Student: The target is a DUF1877 family protein from Micrococcales. Where does our 88-residue minibinder meet it?

Target sequence: MGIRYYAYPLAPEFVERAMDDPRPFLSDDPLADAWGLGRPQRADMLYLDKCWSLLQRLTHPPGGRPRPAHALVAGQVTHVGGGWIPWIDVLTPPDVDDVARDLALLDRSHVEARFAPVGGGFDEGRDEREYVAQYLGKAQEFSAQMQRRGWGLVYLIG

Starting binder: SKNKEILEKLKEEYKRVRSKGSSEEEKINFFKRALEFLIFLLKDPENVTEEIKSRVAVYQQVKSRAGRKKVIIKKGKEIIELMEEILE

The two are predicted to dock like this:
């Protein structure tokens, strides 16, 4: 019952169609794809769980402009009666190239700097930093794979 | 009803912006206003279906781009039609 992130590969010949309507390039059941309910987890997708919002923070410095990697996780649901409308967007092959290059510049030290403890108290954010580091790695792997293929992607926050 | 009056004003705006002579800025502003009103109507859960949510997710990603101007007017008309169904 939470807002999660899913991304799927987009071959370059389908970019124009996906820009018009991205829905055919998403799964009917993204959570099942990610969790492998009764079948192997789909290998050609990116699942970021609820970490997408923390990756937004990682890629958008306080008081500054978002870095290129932010485009991978840019977006927010629109709340309506009884639920929300998901965010769906397309990254073109050039967009993916920019994202992959920028993500490759990030490492554990960036995560630790951005999510350093605020206030006093014993390291209350340790689990959060481990969580972000894990999913940053997954985003780096997927974006690098799409970059090497010259592909785009479609993503859903919902 | 107030909502039906607003819809009628949007329908009149649609007629103006679909004609030759309307600027791209006018078309974009029409689209934004129509979408904003549709989202406002969806605050009422009785107006919300999975099909409508799916369509609105697509409309929210329509942006002014080279070659996308014709799509904005078409998608704006679709928004008008959805609101007519909601308010009937």
């Amino acid at each position: 019952m939470g807002i999660r992130y899913y991304a799927y590969p987009l071959a370059p010949e389908f970019v124009e169609r996906a820009m018009d309507d991205p829905r055919p390039f998403l799964s009917d059941d993204p959570l099942a794809d990610a969790w492998g309910l009764g079948r192997p987890q789909r290998a050609d997708m990116l699942y970021l769980d609820k970490c997408w919002s923390l990756l937004q923070r990682l890629t958008h410095p306080p008081g500054g402009r978002p870095r290129p990697a932010h485009a991978l996780v840019a977006g927010q649901v629109t709340h309506v009666g009884g639920g929300w409308i998901p965010w769906i967007d397309v990254l073109t092959p050039p967009d993916v190239d920019d994202v992959a290059r920028d993500l490759a510049l990030l490492d554990r030290s960036h995560v630790e700097a951005r999510f350093a403890p605020v206030g006093g108290g014993f390291d209350e954010g340790r689990d959060e930093r481990e969580y972000v580091a894990q999913y940053l790695g997954k985003a780096q792997e997927f974006s690098a794979q799409m970059q090497r293929r010259g592909w785009g992607l479609v993503y859903l926050i919902g | 009803s107030k909502n039906k009056e607003i819809l009628e004003k949007l329908k009149e705006e649609y007629k103006r912006v679909r004609s030759k002579g309307s600027s791209e800025e006018e078309k974009i502003n029409f689209f934004k206003r129509a979408l904003e009103f549709l989202i406002f109507l969806l605050k009422d859960p009785e107006n919300v279906t999975e099909e409508i949510k799916s369509r609105v997710a697509v409309y929210q990603q329509v942006k002014s781009r080279a070659g996308r101007k014709k799509v904005i007017i078409k998608k704006g008309k679709e928004i008008i039609e959805l609101m007519e169904e909601i308010l009937e």

Tutor: The site includes the target's strands around Thr78 to Ile88 and a mostly helical patch from Met19 to Arg23. The binder's second helix lies against target Thr78 to Gly81, while its third reaches Ile85, Ile88 and Arg23. All structures and binding effects here are computed, not measured. We compare each mutant with the baseline, the best design so far.

Student: Is Ser64Asn + Arg65Lys harmful or helpful?

Tutor: Helpful, the predictions say, so it becomes the baseline. At the end of helix 3, Asn64 rests against target Trp87, where serine had no lasting contact. In the following loop, Lys65 still touches target Met19 and adds a salt bridge to Asp89 and a hydrogen bond to Val90's backbone. Either mutation could account for the gain.

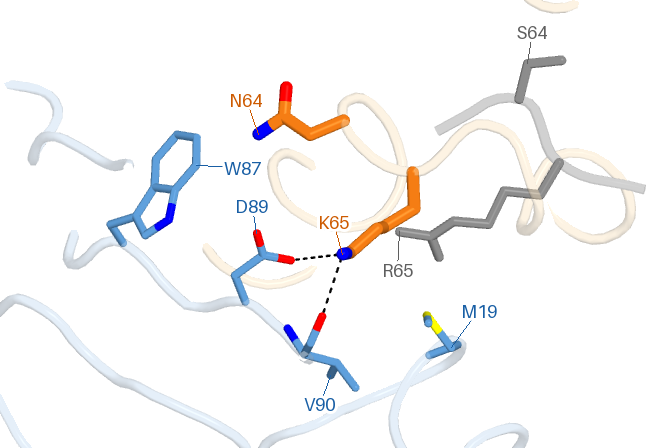
Ser64Asn + Arg65Lys near target Met19, Trp87, Asp89 and Val90, with old side chains gray, new ones orange and target residues blue. These views use one predicted model apiece and draw its polar contacts as dashes; the discussion ignores those that don't recur across predictions.

Student: Would Lys43Gln + Lys53Leu + Val56Ala + Val58Thr be a step backward?

Tutor: No, a predicted step forward, and all four join the baseline. Gln43 in helix 2 hydrogen-bonds to target His79's backbone. In helix 3, Leu53 covers target Trp84 as well as Ile85, plausibly suiting that greasy surface better than lysine. Ala56 still meets Ile85, while Thr58 retains only Arg23. In helix 4, Lys74 and Lys75 engage target Asp20, though some packing elsewhere disappears.

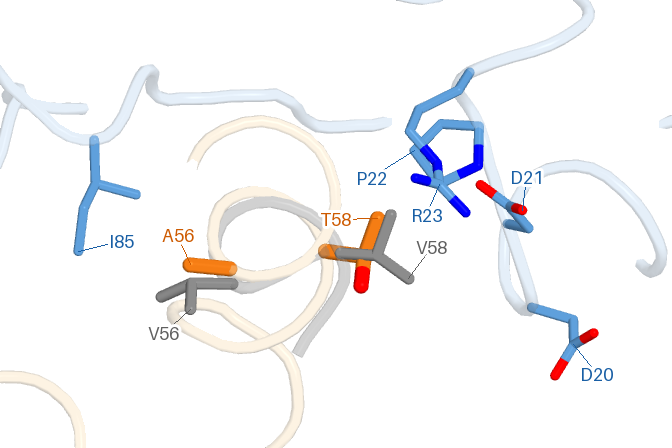
Val56Ala + Val58Thr beside target Asp20 to Arg23 and Ile85.

Student: Does Leu53Ile + Ala56Glu leave binding intact?

Tutor: No, it severely impairs predicted binding. No reliable bound arrangement emerges, so there are no new contacts to read. Both original residues lie against target Ile85, and pressing a charged glutamate onto that hydrophobic surface may be costly.

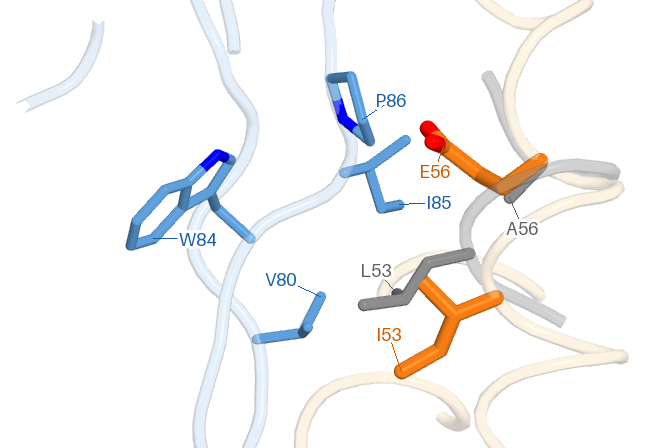
Leu53Ile + Ala56Glu overlaid on the baseline pose near target Trp84 and Ile85.

Student: Is Ser54Thr + Lys75Asp harmful or helpful?

Tutor: Very harmful, as modelled. Ser54 in helix 3 hydrogen-bonds to target Arg23, whereas threonine merely leans on it. Asp75 loses lysine's salt bridge and hydrogen bond to target Asp20, which may repel it. The binder's Gln43, Lys65 and Lys74 also lose polar contacts.

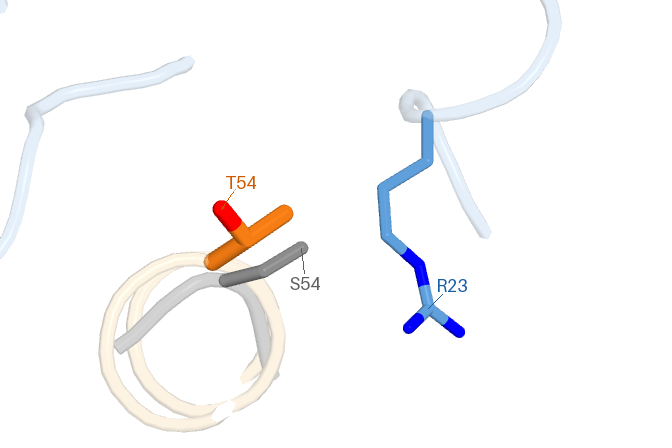
Ser54Thr beside target Arg23.

Student: Would Ala57Gly + Lys74Glu set this binder back?

Tutor: Yes, computed binding worsens. Ala57 nestles against target Pro86 and Ile88, but glycine only grazes them and may loosen helix 3. Reversing the charge at 74 removes its salt bridge to target Asp20. A new bridge from binder Glu51 to target Arg23 apparently cannot compensate.

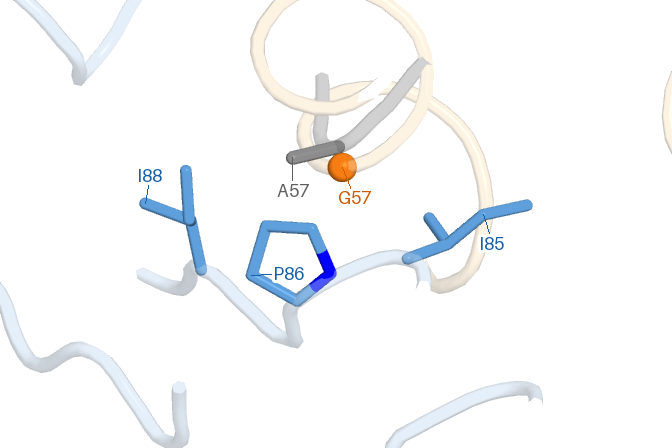
Ala57Gly near target Ile85, Pro86 and Ile88.

Student: Does Ile39Tyr + Arg68Lys preserve binding?

Tutor: No, it is expected to impair it. Tyr39 in helix 2 keeps target Thr78 and also reaches Ile85, but loop residue 68 switches its salt bridge from target Asp89 to Glu16. Binder Gln43, Lys65 and Lys75 lose polar contacts, which may outweigh the extra packing.

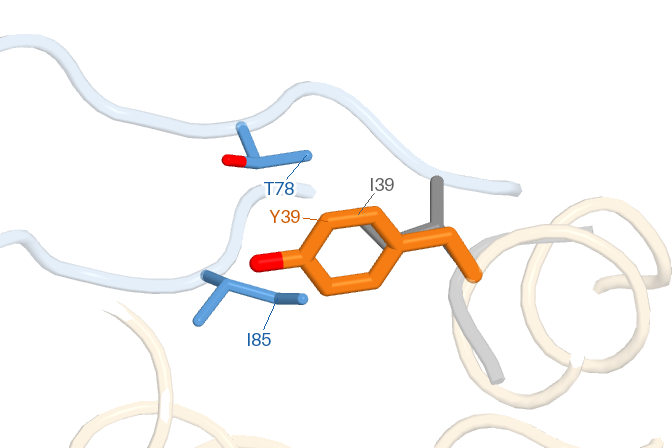
Ile39Tyr beside target Thr78 and Ile85.

Student: Does Ile39Trp + Ala56Phe hurt or help?

Tutor: It hurts greatly in the prediction, which finds no convincing complex. Ile39 and Ala56 already touch target Thr78 and Ile85 respectively, so large aromatic rings may simply not fit.

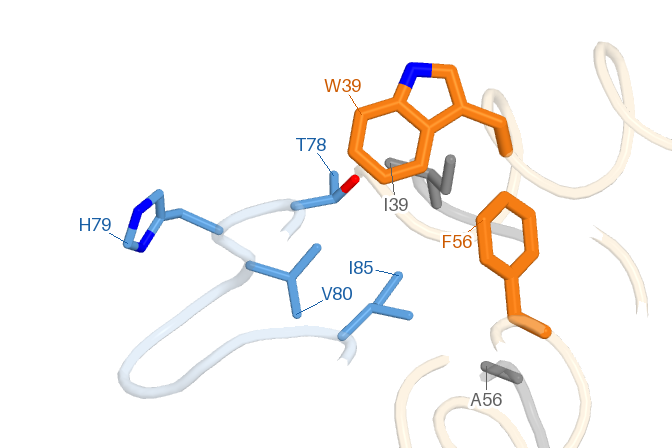
Ile39Trp + Ala56Phe near target Thr78, His79, Val80 and Ile85.

Student: Would Gln43Asn + Leu53Met be a step backward?

Tutor: Yes, predicted binding worsens sharply. Met53 keeps leucine's partners, target Trp84 and Ile85. The shorter Asn43 touches target Val80 and bonds to the backbone of Gly81 instead of His79, while binder Leu42 and Pro45 lose their hold on Gly81. That rearrangement may be the cause, despite added contacts from binder Gln60 and Gln61.

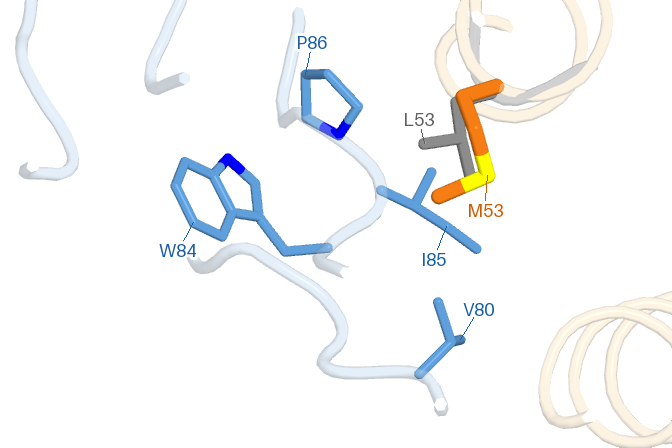
Leu53Met among target Val80, Trp84, Ile85 and Pro86.

Student: Does Leu53Lys + Ser54Glu leave binding intact?

Tutor: No, modelled binding suffers badly, with no dependable placement on the target. The mutations replace leucine's packing against target Trp84 and Ile85 and serine's bond to Arg23. Earlier designs accommodate Lys53, so suspicion leans toward Glu54, even though its charge looks suited to arginine.

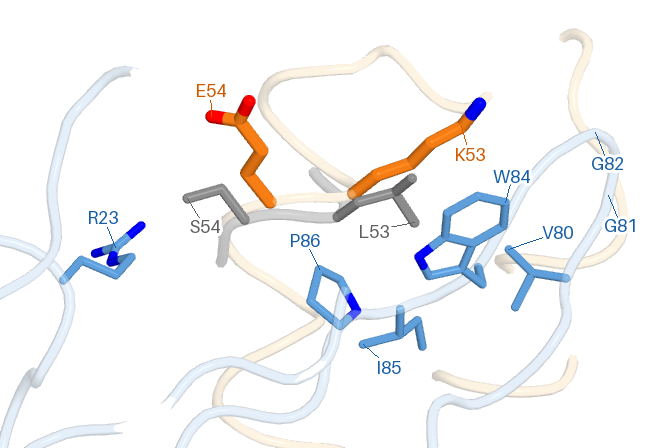
Leu53Lys + Ser54Glu overlaid on the baseline pose near target Arg23, Trp84 and Ile85.

Student: Is Val48Leu + Arg68Lys harmful or helpful?

Tutor: Harmful, by the computation. Loop residue Leu48 presses against target Val80, Gly81 and Gly82, a stretch valine hardly reaches. However, binder Gln43 loses target His79 and Leu53 loses Trp84, suggesting that the bulk displaces its neighbors. Lys68 also gives up the bridge to target Asp89.

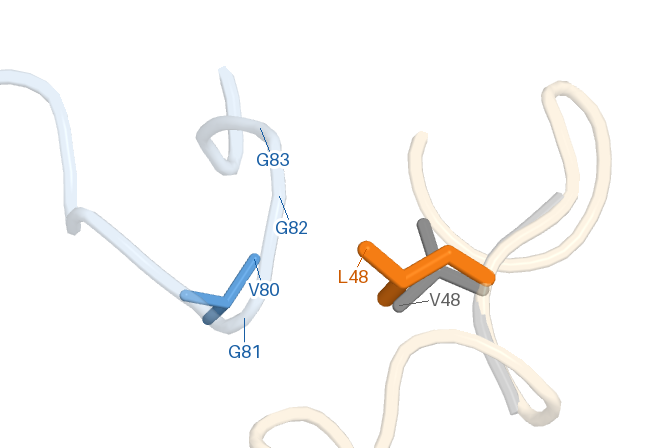
Val48Leu beside target Val80 to Gly83.

Student: Would Gln43Arg + Arg55Ala + Asn64Pro + Lys75Arg be a step backward?

Tutor: Yes, a large one, as predicted. Arg43 loses the bond to target His79, and Arg75 keeps the hydrogen bond to Asp20's backbone but not the salt bridge. Position 55 only brushes target Arg23 either way. Pro64 may distort the end of helix 3, and the adjacent Lys65 lets go of target Val90.

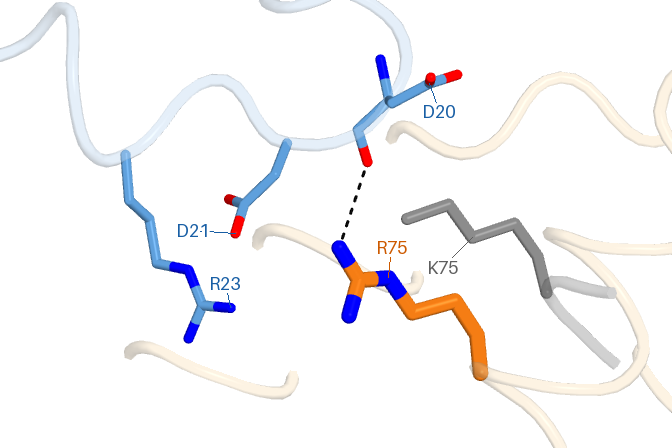
Lys75Arg near target Asp20, Asp21 and Arg23.

Student: Does binding hold up with Arg55Tyr + Gln61Trp?

Tutor: No, it is predicted to be far weaker, without a trustworthy bound structure. Gln61 in helix 3 fits against target Trp87 and Asp89 and bonds to Ile88's backbone. Tryptophan may overcrowd that spot, although Tyr55 could contribute too.

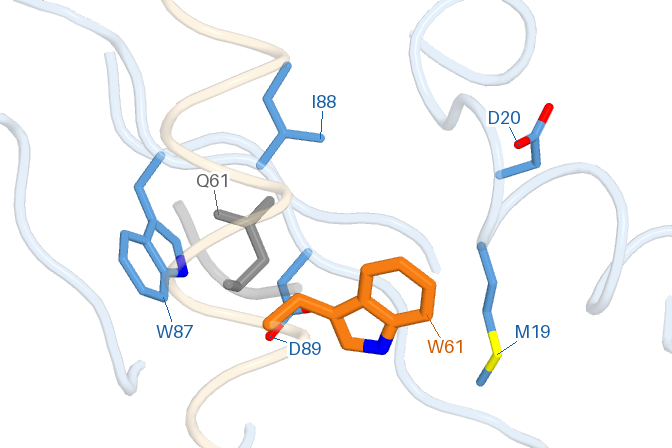
Gln61Trp overlaid on the baseline pose near target Trp87, Ile88 and Asp89.

Student: Is Gln61Ala + Arg68Lys harmful or helpful?

Tutor: Helpful, as modelled, and both enter the baseline. Ala61 stays against target Trp87 and Asp89 without the bond to Ile88. Binder Gln60 gains packing and a backbone hydrogen bond at target Ile85, and Thr58 reaches Pro22, although binder positions 68 and 75 lose salt bridges. Since Arg68Lys also appears in poorer mutants, alanine may be letting the helix settle, but no mutant isolates it.

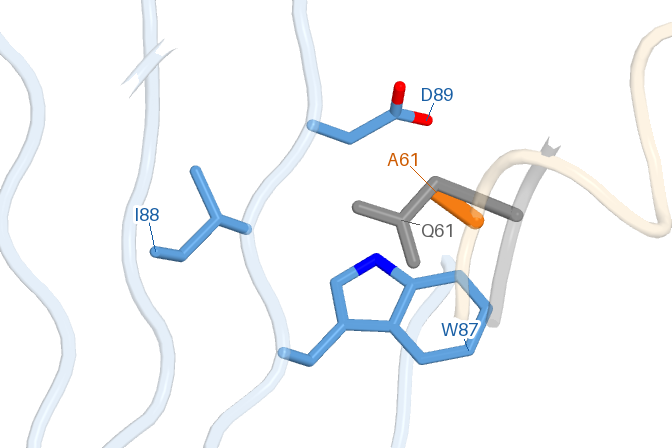
Gln61Ala beside target Trp87, Ile88 and Asp89.

Student: Would Asn3Glu + Ala66Ser be a step backward?

Tutor: No, the prediction is more like standing still, so the baseline stays. Position 3 in helix 1 and position 66 in a loop make no persistent target contact before or after.

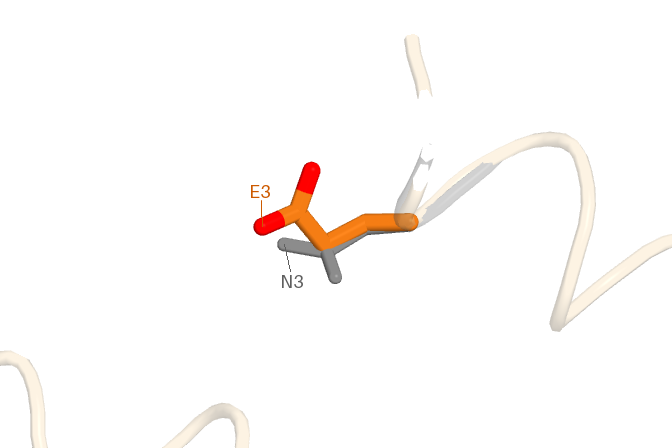
Asn3Glu, with no target residue close enough to draw.

Student: Does Leu42Tyr + Val48Leu leave binding intact?

Tutor: No, computed binding falls steeply. Tyr42 in helix 2 still touches target Val80 and Ile85, but its backbone no longer bonds to Gly81's. Leu48 reaches target Val80 and Gly82, while binder Pro45 loses Gly81. As with the earlier Leu48 mutant, contacts to target His79 and Trp84 vanish, again suggesting crowding.

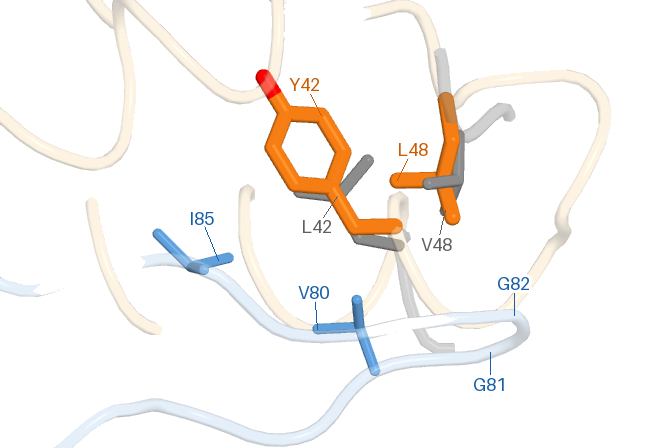
Leu42Tyr + Val48Leu near target Val80, Gly81, Gly82 and Ile85.

Student: Is Leu53Ile + Gln60Lys harmful or helpful?

Tutor: Harmful, according to the prediction. Ile53 keeps target Ile85 but loses Trp84. Lys60 still bonds to target Thr78, but trades the backbones of Ile85 and Pro86 for that of Gln76. Glutamine's amide can both donate and accept hydrogen bonds, which may suit this backbone better than lysine, a donor only.

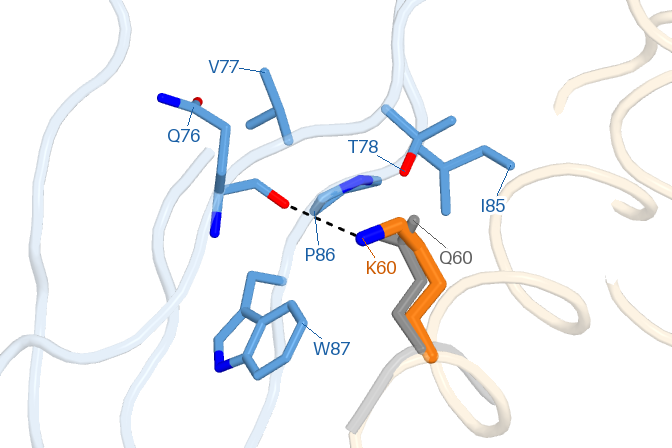
Gln60Lys among target Gln76, Thr78, Ile85, Pro86 and Trp87.

Student: Which design is best overall?

Tutor: The one carrying Lys43Gln + Lys53Leu + Val56Ala + Val58Thr + Gln61Ala + Ser64Asn + Arg65Lys + Arg68Lys. It is predicted to bind far better than the start, with a confidently modelled interface.

Final binder: SKNKEILEKLKEEYKRVRSKGSSEEEKINFFKRALEFLIFLLQDPENVTEEILSRAATYQAVKNKAGKKKVIIKKGKEIIELMEEILE

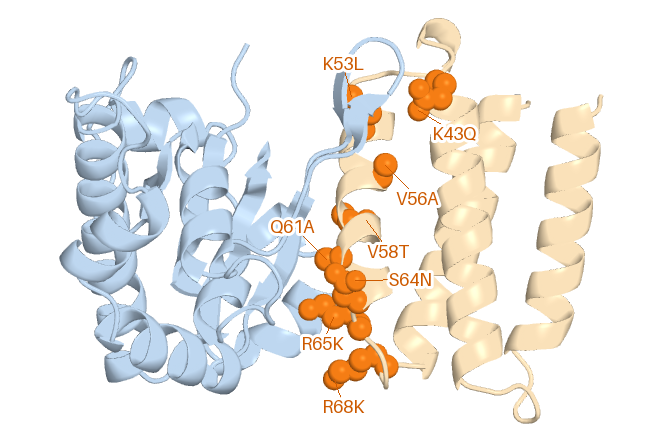
The final complex, with the target pale blue, the binder pale orange and side chains that differ from the start as orange spheres.

Student: What does this target want from a binder?

Tutor: The predictions favor a compact helix 3 face against the target's strands: leucine at 53 on Trp84 and Ile85, and alanines at 56, 57 and 61 along Ile85 to Asp89. They also favor neutral hydrogen bonders of the right reach, with Gln60 meeting target Thr78, Ile85 and Pro86, Gln43 meeting His79, and Ser54 meeting Arg23. Aliphatic Ile39 and Leu42 cover target Thr78 and Val80, with Leu42's backbone bonded to Gly81. Positive charge suits the acidic spots, with Lys65 at target Asp89 and Lys74 and Lys75 at Asp20.

They disfavor aromatic rings at binder positions 39, 42, 56 and 61, leucine at 48, acids at 54, 56, 74 and 75, glycine at 57 and proline at 64. Because the mutations come in groups, each of these preferences is an inference. Repeatedly, though, extra packing fails to pay in the models when the hydrogen bonds to target His79 or Gly81 are lost.